# Design review: an antibody Fv against NrdR

The target was the transcriptional repressor NrdR from Actinomycetes bacterium.

Target sequence, possibly a single domain: MHRFTTFERMDEVPLMITKTKGTRESFDRGKLISGVMAAAKGRPIDDDAVNALADSVEEELRLGGGGDVPSTRVGLAVLDRLRELDEVAYMRFASVYKNFDGAQDFQREAALLDKSPVS

Starting Fv, numbered sequentially along each chain: VH: QVQLVQSGAEVKKPGASVKVSCKASGYTFDIYRINWVRQAPGQGLEWMGWILFYNGKTNYAQKVQGRVTMTADTSTSTAYMDLRSLRSDDTAVYYCARLSVYASSISGNFEAVWGQGTTVTVSS VL: DIVMTQTPLSLSVTPGQPASISCKSSQSLLNIIEFNDLYWYLQKPGQPPQLLIYEASNRASGVPDRFSGSGSGTDFTLKISRVEAEDVGIYYCMQYREDPYTFGQGTKVEIK

Co-folded model of the target and the binder:
């Protein structure tokens, strides 16, 4: 339906992320990609796979109905894809995610993943 | 809408091979695993293995290790399962499926999806 | 391999009455982020399996609220609060915790 400009514009509307304490921020694809790349450091995962993962996550979050998205849902969406893509990257991301038990900035999470041992 | 559509029924003799196809549509499957699951007549479900479209990585169930090859063609979004040295106890319905469903799933588009099944009959 | 054990293997239910199916795993199904990798499927006659419950307790899209899942670790239960004719089929639990992914033996549910 060519007259559904609202639907066609949803990909351009910022996804809003709600952190545990109620603060809101817009979804940042660059921060998500940075976190995934840190978890995948040294793994046979190229930029195309990381971008496909980011696209998949964003698509799922937008299909969830356009409301605010809890930050924990973003982390889980990443973990869901990483688990299937590469188990080492999954374990790295999951271990940092579990330790923080909350809504952390993905850029800060990426820095911690660079230091985490492989389990 | 996500779908997995499989090739048609096959009748084979013992010792032959069968190749079942599974075409994915509805979104990109290059970062997801496609699992193969079979069901012998009157029996339960048995996992056979998976393939990851992205890099062709596979993992096979021990029972079929050495007789199965799973491949994928990302240009056609199609996975294949080739089972060799067929025996009568390989008679089953063969399914392809995306089995992963996680707590993050907030849309039906990212839940489990099963193909319609492909009946393979092995008889002399 | 993680062994999945279902009980009962067969269940005959009067329409409108509840049904309960147990699934026990030989190892814990809790993953690193403490969700259970336990799934319930219904296979209606002549059809592929269809997902009912993911991660032990979450209903899949379009599944009626008369279906509920519970349990954690090694002990899981699927409940149907009021069995209807369309619920006839074979119910499977499945673990997705580690390769090889395994299913319970199935529980056949029939209307009497």
């Amino acid at each position: 339906m060519h007259r559904f400009t609202t639907f066609e514009r949803m990909d351009e509307v910022p996804l809003m992320i709600t952190k545990t304490k109620g603060t809101r921020e817009s979804f940042d694809r660059g921060k998500l990609i940075s976190g995934v790349m840190a978890a995948a450091k040294g793994r046979p995962i190229d930029d195309d796979a990381v971008n496909a993962l980011a696209d998949s996550v964003e698509e799922e979050l937008r299909l969830g109905g356009g409301g605010d998205v809890p930050s924990t849902r973003v982390g889980l969406a990443v973990l869901d894809r990483l688990r299937e893509l590469d188990e080492v990257a999954y374990m790295r991301f999951a271990s940092v995610y579990k330790n923080f038990d909350g809504a952390q900035d993905f850029q800060r999470e990426a820095a911690l993943l660079d230091k985490s041992p492989v389990s | 809408q996500v779908q997995l559509v499989q090739s048609g029924a096959e009748v084979k003799k013992p010792g032959a091979s069968v190749k079942v196809s599974c075409k994915a549509s509805g979104y990109t499957f290059d970062i997801y695993r496609i699992n193969w699951v079979r069901q012998a007549p009157g029996q339960g479900l048995e996992w056979m293995g998976w393939i990851l479209f992205y890099n062709g990585k596979t993992n096979y169930a021990q029972k079929v290790q050495g007789r199965v090859t799973m491949t994928a063609d990302t240009s056609t979004s199609t996975a294949y399962m080739d089972l060799r040295s067929l025996r009568s106890d390989d008679t089953a319905v063969y399914y392809c499926a995306r089995l992963s469903v996680y707590a993050s799933s907030i849309s039906g588009n990212f839940e489990a999806v099963w193909g319609q099944g492909t009946t393979v009959t092995v008889s002399s | 391999d993680i062994v999945m054990t279902q009980t009962p293997l067969s269940l005959s239910v009067t329409p409108g009455q509840p049904a309960s199916i147990s699934c026990k795993s030989s190892q814990s199904l809790l993953n690193i982020i403490e969700f259970n990798d336990l799934y319930w499927y219904l296979q209606k006659p002549g059809q592929p399996p269809q997902l009912l419950i993911y991660e032990a307790s979450n209903r899949a899209s379009g599944v009626p609220d008369r279906f509920s899942g519970s349990g954690s670790g090694t002990d899981f239960t699927l409940k149907i609060s009021r069995v209807e004719a369309e619920d006839v089929g074979i119910y499977y639990c499945m673990q997705y915790r580690e390769d090889p992914y395994t299913f319970g033996q199935g529980t056949k549910v029939e209307i009497k």

All structures and binding changes described here were computed by a predictive model, not measured.

## Mutant 1: heavy Asn109 to Thr, light Arg97 to Tyr

In the starting design, the first baseline, heavy Asn109 rested against target Leu63, and light Arg97 lay near the similarly charged target Arg83. Compared with the baseline, these replacements were predicted to reduce affinity and were dropped. No reliable pose emerged to explain why removing an apparent repulsion brought no net benefit.

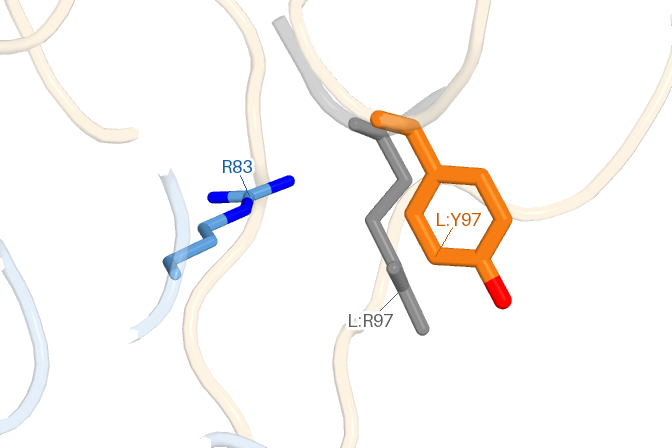
Light Arg97 to Tyr beside target Arg83, with the old side chain gray, the new one orange and the target blue. Throughout, dashed lines are the polar contacts of just the one model drawn; the text follows the consensus of the predictions, so the two can differ.

## Mutant 2: heavy Tyr54 to Phe, heavy Ala103 to Leu

Heavy Tyr54, in CDR-H2, hydrogen-bonded to target Asp46 and touched Ala49 and Leu85; the heavy Ala103 backbone bonded to target Arg73. The pair was expected to weaken binding greatly and was discarded. The new contacts were uncertain. Phe lacks the hydroxyl that likely engaged Asp46, but neither replacement was tested alone.

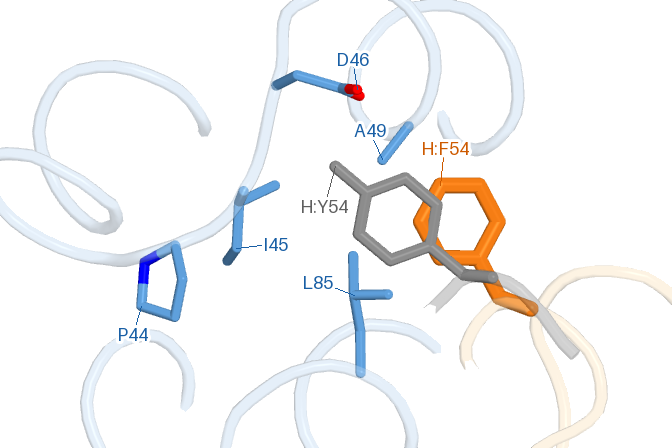
Heavy Tyr54 to Phe near target Asp46, Ala49 and Leu85.

## Mutant 3: heavy Ser105 to Arg, light Ile33 to Leu

The heavy Ser105 backbone hydrogen-bonded to target Glu60, while light Ile33 nestled against target Leu79, Ala94 and Tyr97. The model suggested that this mutant might well bind much as before, so the baseline stayed.

Light Leu33 kept the same partners, as suits a similar hydrophobic residue. Heavy Arg105 only grazed target Leu76, but added packing by heavy Ile106 may have offset the losses here and elsewhere.

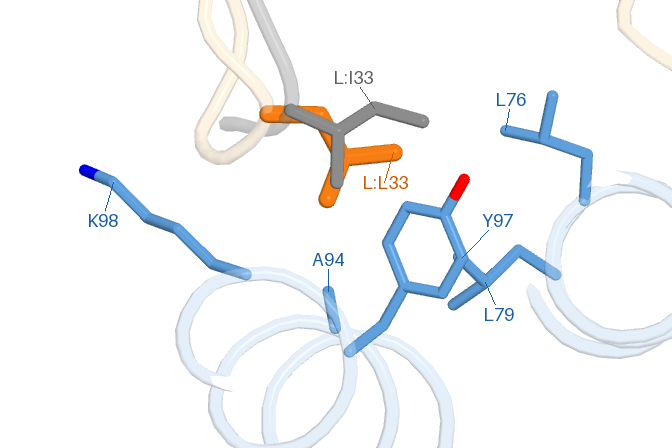
Light Ile33 to Leu among target Leu79, Ala94 and Tyr97.

## Mutant 4: heavy Arg33 to Phe, heavy Ser107 to Thr

Heavy Arg33, in CDR-H1, formed salt bridges with target Glu84 and Glu87 and hydrogen-bonded to the target backbone; heavy Ser107 brushed target Leu63. What the replacements produced was much weaker predicted binding, and neither was kept. The pose was unresolved, but an uncharged ring probably could not substitute for Arg beside this acidic patch.

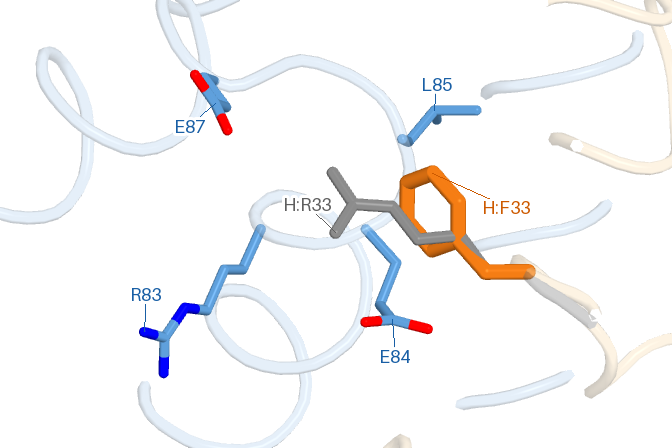
Heavy Arg33 to Phe, overlaid on the baseline pose, near target Glu84 and Glu87.

## Mutant 5: heavy Ile31 to Thr, heavy Leu52 to Trp

Heavy Ile31 contacted target Ala52, Leu53 and Arg81, and heavy Leu52 leaned on target Leu85. With these replacements, the modelled complex seemed far more loosely bound, and the baseline stood. No dependable pose was found. Thr may have given up hydrophobic contact, or Trp may have been too bulky.

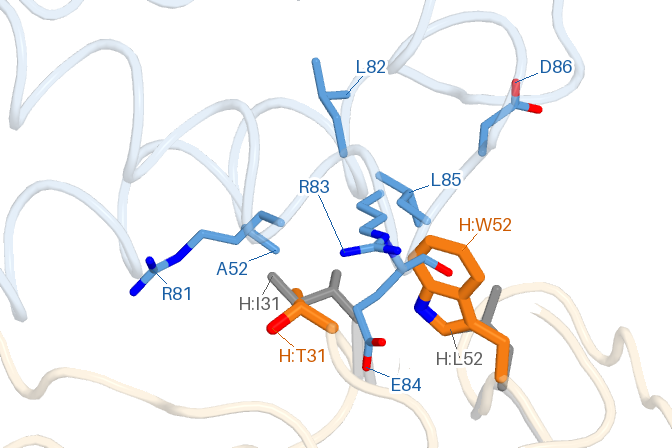
Heavy Ile31 to Thr and Leu52 to Trp, overlaid on the baseline pose, near target Ala52, Arg81 and Leu85.

## Mutant 6: heavy Arg33 to Lys, heavy Ser104 to Val

Heavy Arg33 paired with target Glu84 and Glu87, while heavy Ser104, in CDR-H3, sat against target Leu76 and Ala77. Our calculations indicated that the replacements strongly disfavored complex formation, so both were set aside. The binder could not be placed reliably. Lys keeps the charge with less hydrogen-bonding capacity, and Val trades a hydroxyl for branched bulk; either could have mattered.

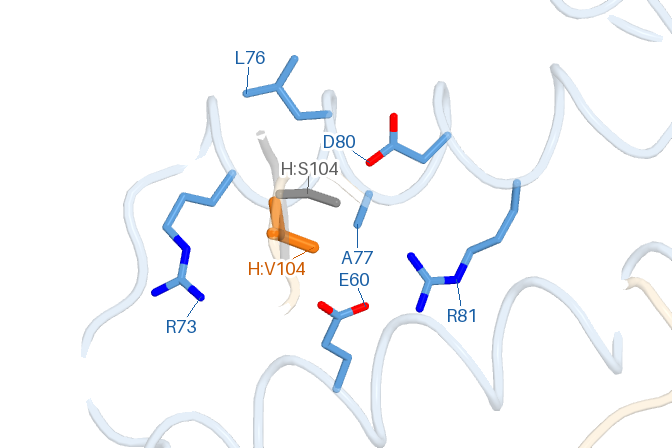
Heavy Ser104 to Val near target Leu76, Ala77 and Asp80.

## Mutant 7: heavy Asp30 to Trp, Ile31 to Tyr and Ile106 to Tyr; light Asn31 to Tyr

Heavy Asp30 had no stable partner, and heavy Ile31 touched target Ala52, Leu53 and Arg81. Heavy Ile106 met target Glu60, Gly64 and Arg73, while light Asn31 skimmed target Arg83 and Tyr90. Relative to the baseline, this set was predicted to reduce affinity sharply and was rejected. Four added aromatics may have crowded the interface, though no trustworthy pose confirmed it.

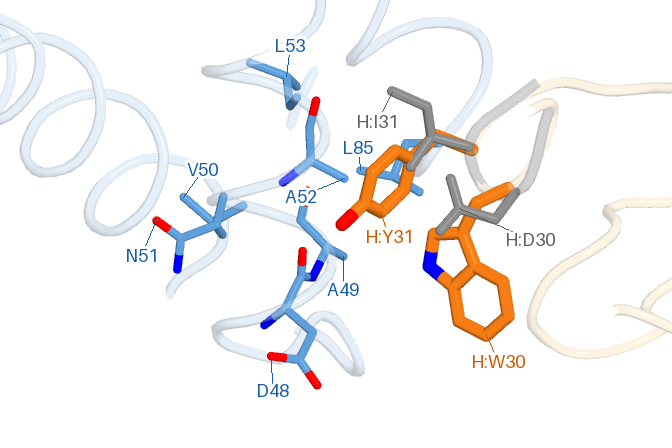
Heavy Ile31 to Tyr and Asp30 to Trp, overlaid on the baseline pose, near target Asp48, Ala52 and Leu53.

## Mutant 8: heavy Ser104 to Met and Phe110 to Glu; light Ile33 to Leu and Asp37 to Tyr

Heavy Ser104 contacted target Leu76 and Ala77, and heavy Phe110 lay against target Glu59 and Glu60. Light Ile33 occupied the patch around target Leu79, and light Asp37 formed a salt bridge with target Arg83. The combination was expected to weaken binding and was not retained. Its geometry was uncertain, but losing that bridge or placing Glu beside target glutamates could have been costly.

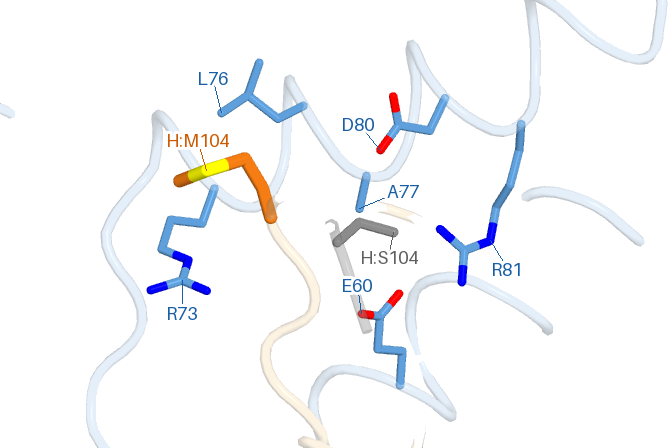
Heavy Ser104 to Met near target Leu76, Ala77 and Asp80.

## Mutant 9: heavy Ser104 to Glu, heavy Phe110 to Asn

Heavy Ser104 adjoined target Leu76 and Ala77, and heavy Phe110 adjoined target Glu59 and Glu60. By prediction, this mutant might well bind about as avidly as before, leaving the baseline unchanged.

The heavy Glu104 backbone hydrogen-bonded to target Arg73, and heavy Asn110 touched target Glu60, although heavy Arg33 lost its bridge to target Glu84. Both positions apparently accommodated these polar residues.

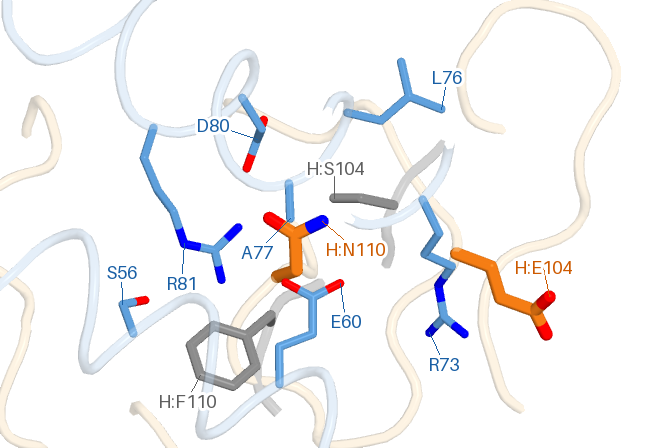
Heavy Phe110 to Asn and Ser104 to Glu near target Glu60, Arg73 and Leu76.

## Mutant 10: heavy Val101 to Met, light Tyr96 to Arg

Heavy Val101 made no lasting contact. Light Tyr96, in CDR-L3, hydrogen-bonded to target Glu84 and, through its backbone, to target Arg83. What this pair produced was tighter predicted binding, and it became the baseline.

The heavy Met101 backbone bonded to target Asp80. Light Arg96 kept the backbone bond to Arg83 despite their like charges. Positive charge near Glu84 may have helped, though the two contributions were not separated.

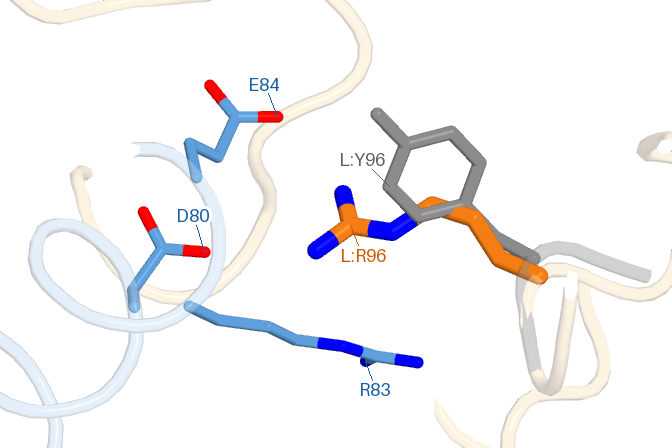
Light Tyr96 to Arg near target Asp80, Arg83 and Glu84.

## Mutant 11: heavy Lys57 to Arg, heavy Met101 to Val

Heavy Lys57, in CDR-H2, had no regular partner, while heavy Met101 made its backbone bond to target Asp80. With these replacements, the modelled complex seemed more tightly bound, and both were carried forward.

Heavy Arg57 hydrogen-bonded to the target Leu85 backbone. The restored heavy Val101 made no steady contact, but the backbones of heavy Tyr102 and Ala103 gained bonds to target Arg81. Arg's reach plausibly helped, and Met appeared dispensable.

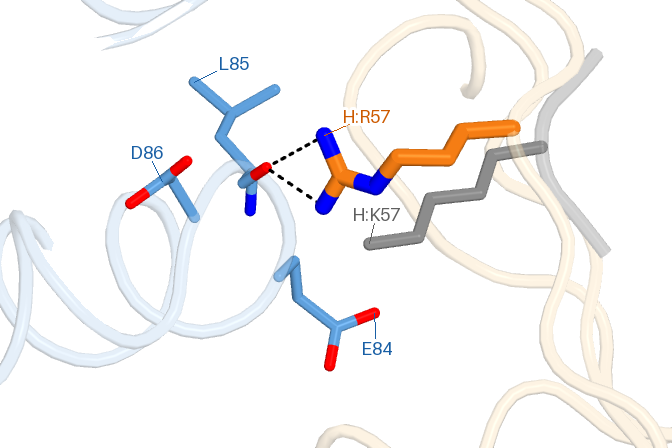
Heavy Lys57 to Arg near target Glu84, Leu85 and Asp86.

## Mutant 12: heavy Arg33 to Lys, Ala103 to Leu, Gly108 to Asp and Phe110 to Tyr

In this baseline, heavy Arg33 hydrogen-bonded to target Arg83 and Glu84 without its earlier salt bridges. The heavy Ala103 backbone bonded to target Arg81, heavy Gly108 grazed target Arg73, and heavy Phe110 lacked stable contact. Our calculations indicated that the replacements favored complex formation, and all four entered the baseline.

The pose shifted. Heavy Lys33 stayed on target Glu84, while heavy Leu103 pressed against target Leu76 and made a backbone bond to Asp80. Heavy Asp108 and Tyr110 scarcely engaged. Unchanged heavy Phe29 gained contact with target Ala52, Leu53 and Ser56 as heavy Ile31 left Ala52. This repacking may explain the gain. Lys33 and Leu103 had each appeared in much poorer mutants, so their effects remained ambiguous.

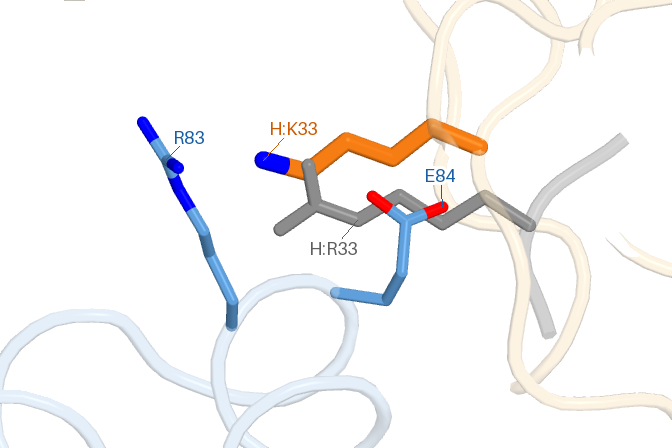
Heavy Arg33 to Lys beside target Arg83 and Glu84.

## Mutant 13: heavy Tyr32 to Phe, light Arg97 to Leu

Heavy Tyr32 only brushed target Glu84, as light Arg97 did target Arg83. Against the baseline, the pair was predicted to reduce affinity greatly and was dropped.

Both new residues made the same glancing contacts, which did not explain the result. However, the pose moved and heavy Phe29 lost target Ala52, Leu53 and Arg81, suggesting an indirect effect.

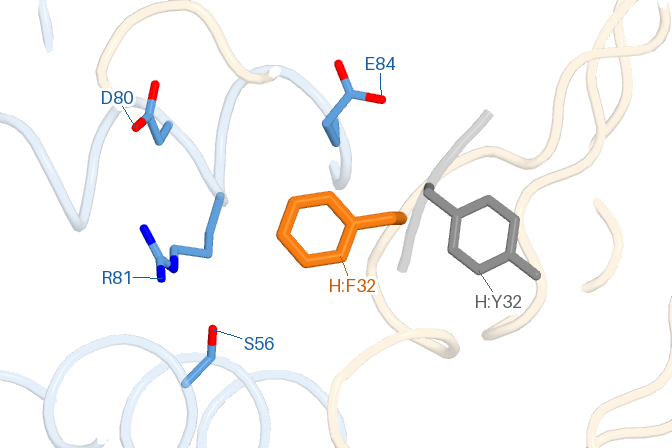
Heavy Tyr32 to Phe near target Asp80, Arg81 and Glu84.

## Mutant 14: heavy Asp30 to Phe, heavy Ile106 to Leu

Heavy Asp30 had no consistent contact, and heavy Ile106 now rested on target Leu63. The replacements were expected to weaken binding, and the baseline held.

Heavy Phe30 reached target Asp48 and Ala52, heavy Leu106 met target Arg73, and heavy Ile31 regained its earlier packing on Ala52 and Arg81. Heavy Phe29 meanwhile lost target Ala52, Leu53 and Ser56, which perhaps outweighed those gains.

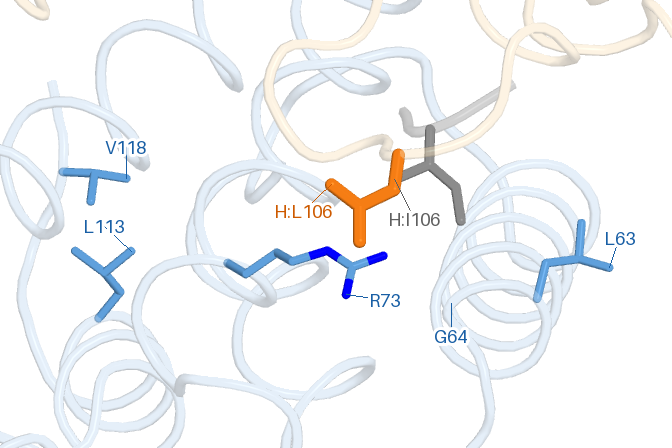
Heavy Ile106 to Leu near target Leu63, Gly64 and Arg73.

## The accumulated replacements

Mutant 12 was the overall best, with a confidently modelled interface and far better predicted binding than the start. It carried light Tyr96 to Arg, plus heavy Arg33 to Lys, Lys57 to Arg, Ala103 to Leu, Gly108 to Asp and Phe110 to Tyr.

Final sequence: VH: QVQLVQSGAEVKKPGASVKVSCKASGYTFDIYKINWVRQAPGQGLEWMGWILFYNGRTNYAQKVQGRVTMTADTSTSTAYMDLRSLRSDDTAVYYCARLSVYLSSISDNYEAVWGQGTTVTVSS VL: DIVMTQTPLSLSVTPGQPASISCKSSQSLLNIIEFNDLYWYLQKPGQPPQLLIYEASNRASGVPDRFSGSGSGTDFTLKISRVEAEDVGIYYCMQRREDPYTFGQGTKVEIK

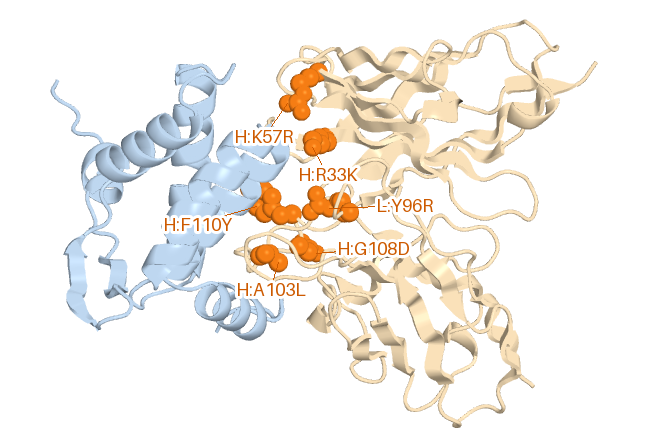
The final complex, with the target pale blue, the binder pale orange and side chains that differ from the start as orange spheres.

## What the predictions favored

The predictions favored complementary charges: light Arg96 and heavy Lys33 by target Glu84, light Asp37 against target Arg83, and light Glu34 against target Lys98. Hydroxyl-bearing residues supplied hydrogen bonds, with heavy Tyr54, Ser100, Ser104 and Ser105 engaging target Asp46, Glu84, Asp80 and Glu60, respectively.

They also favored hydrophobic cover for the target helices: aromatic heavy Phe29 on target Ala52 and Leu53, heavy Ile31 and Leu52 on target Leu85, and heavy Leu103 on target Leu76. Light Ile32, Ile33 and Phe35 covered the surface around target Tyr90, Leu79 and Phe106.

Every mutant combined replacements, so the cautions are inferences. The predictions argued against removing the positive charge at heavy 33, the hydroxyl at heavy 54 or the acid at light 37. They also disfavored large aromatics at heavy 30, 31 or 52, uncharged substitutes for light Arg97, and changes that displaced heavy Phe29.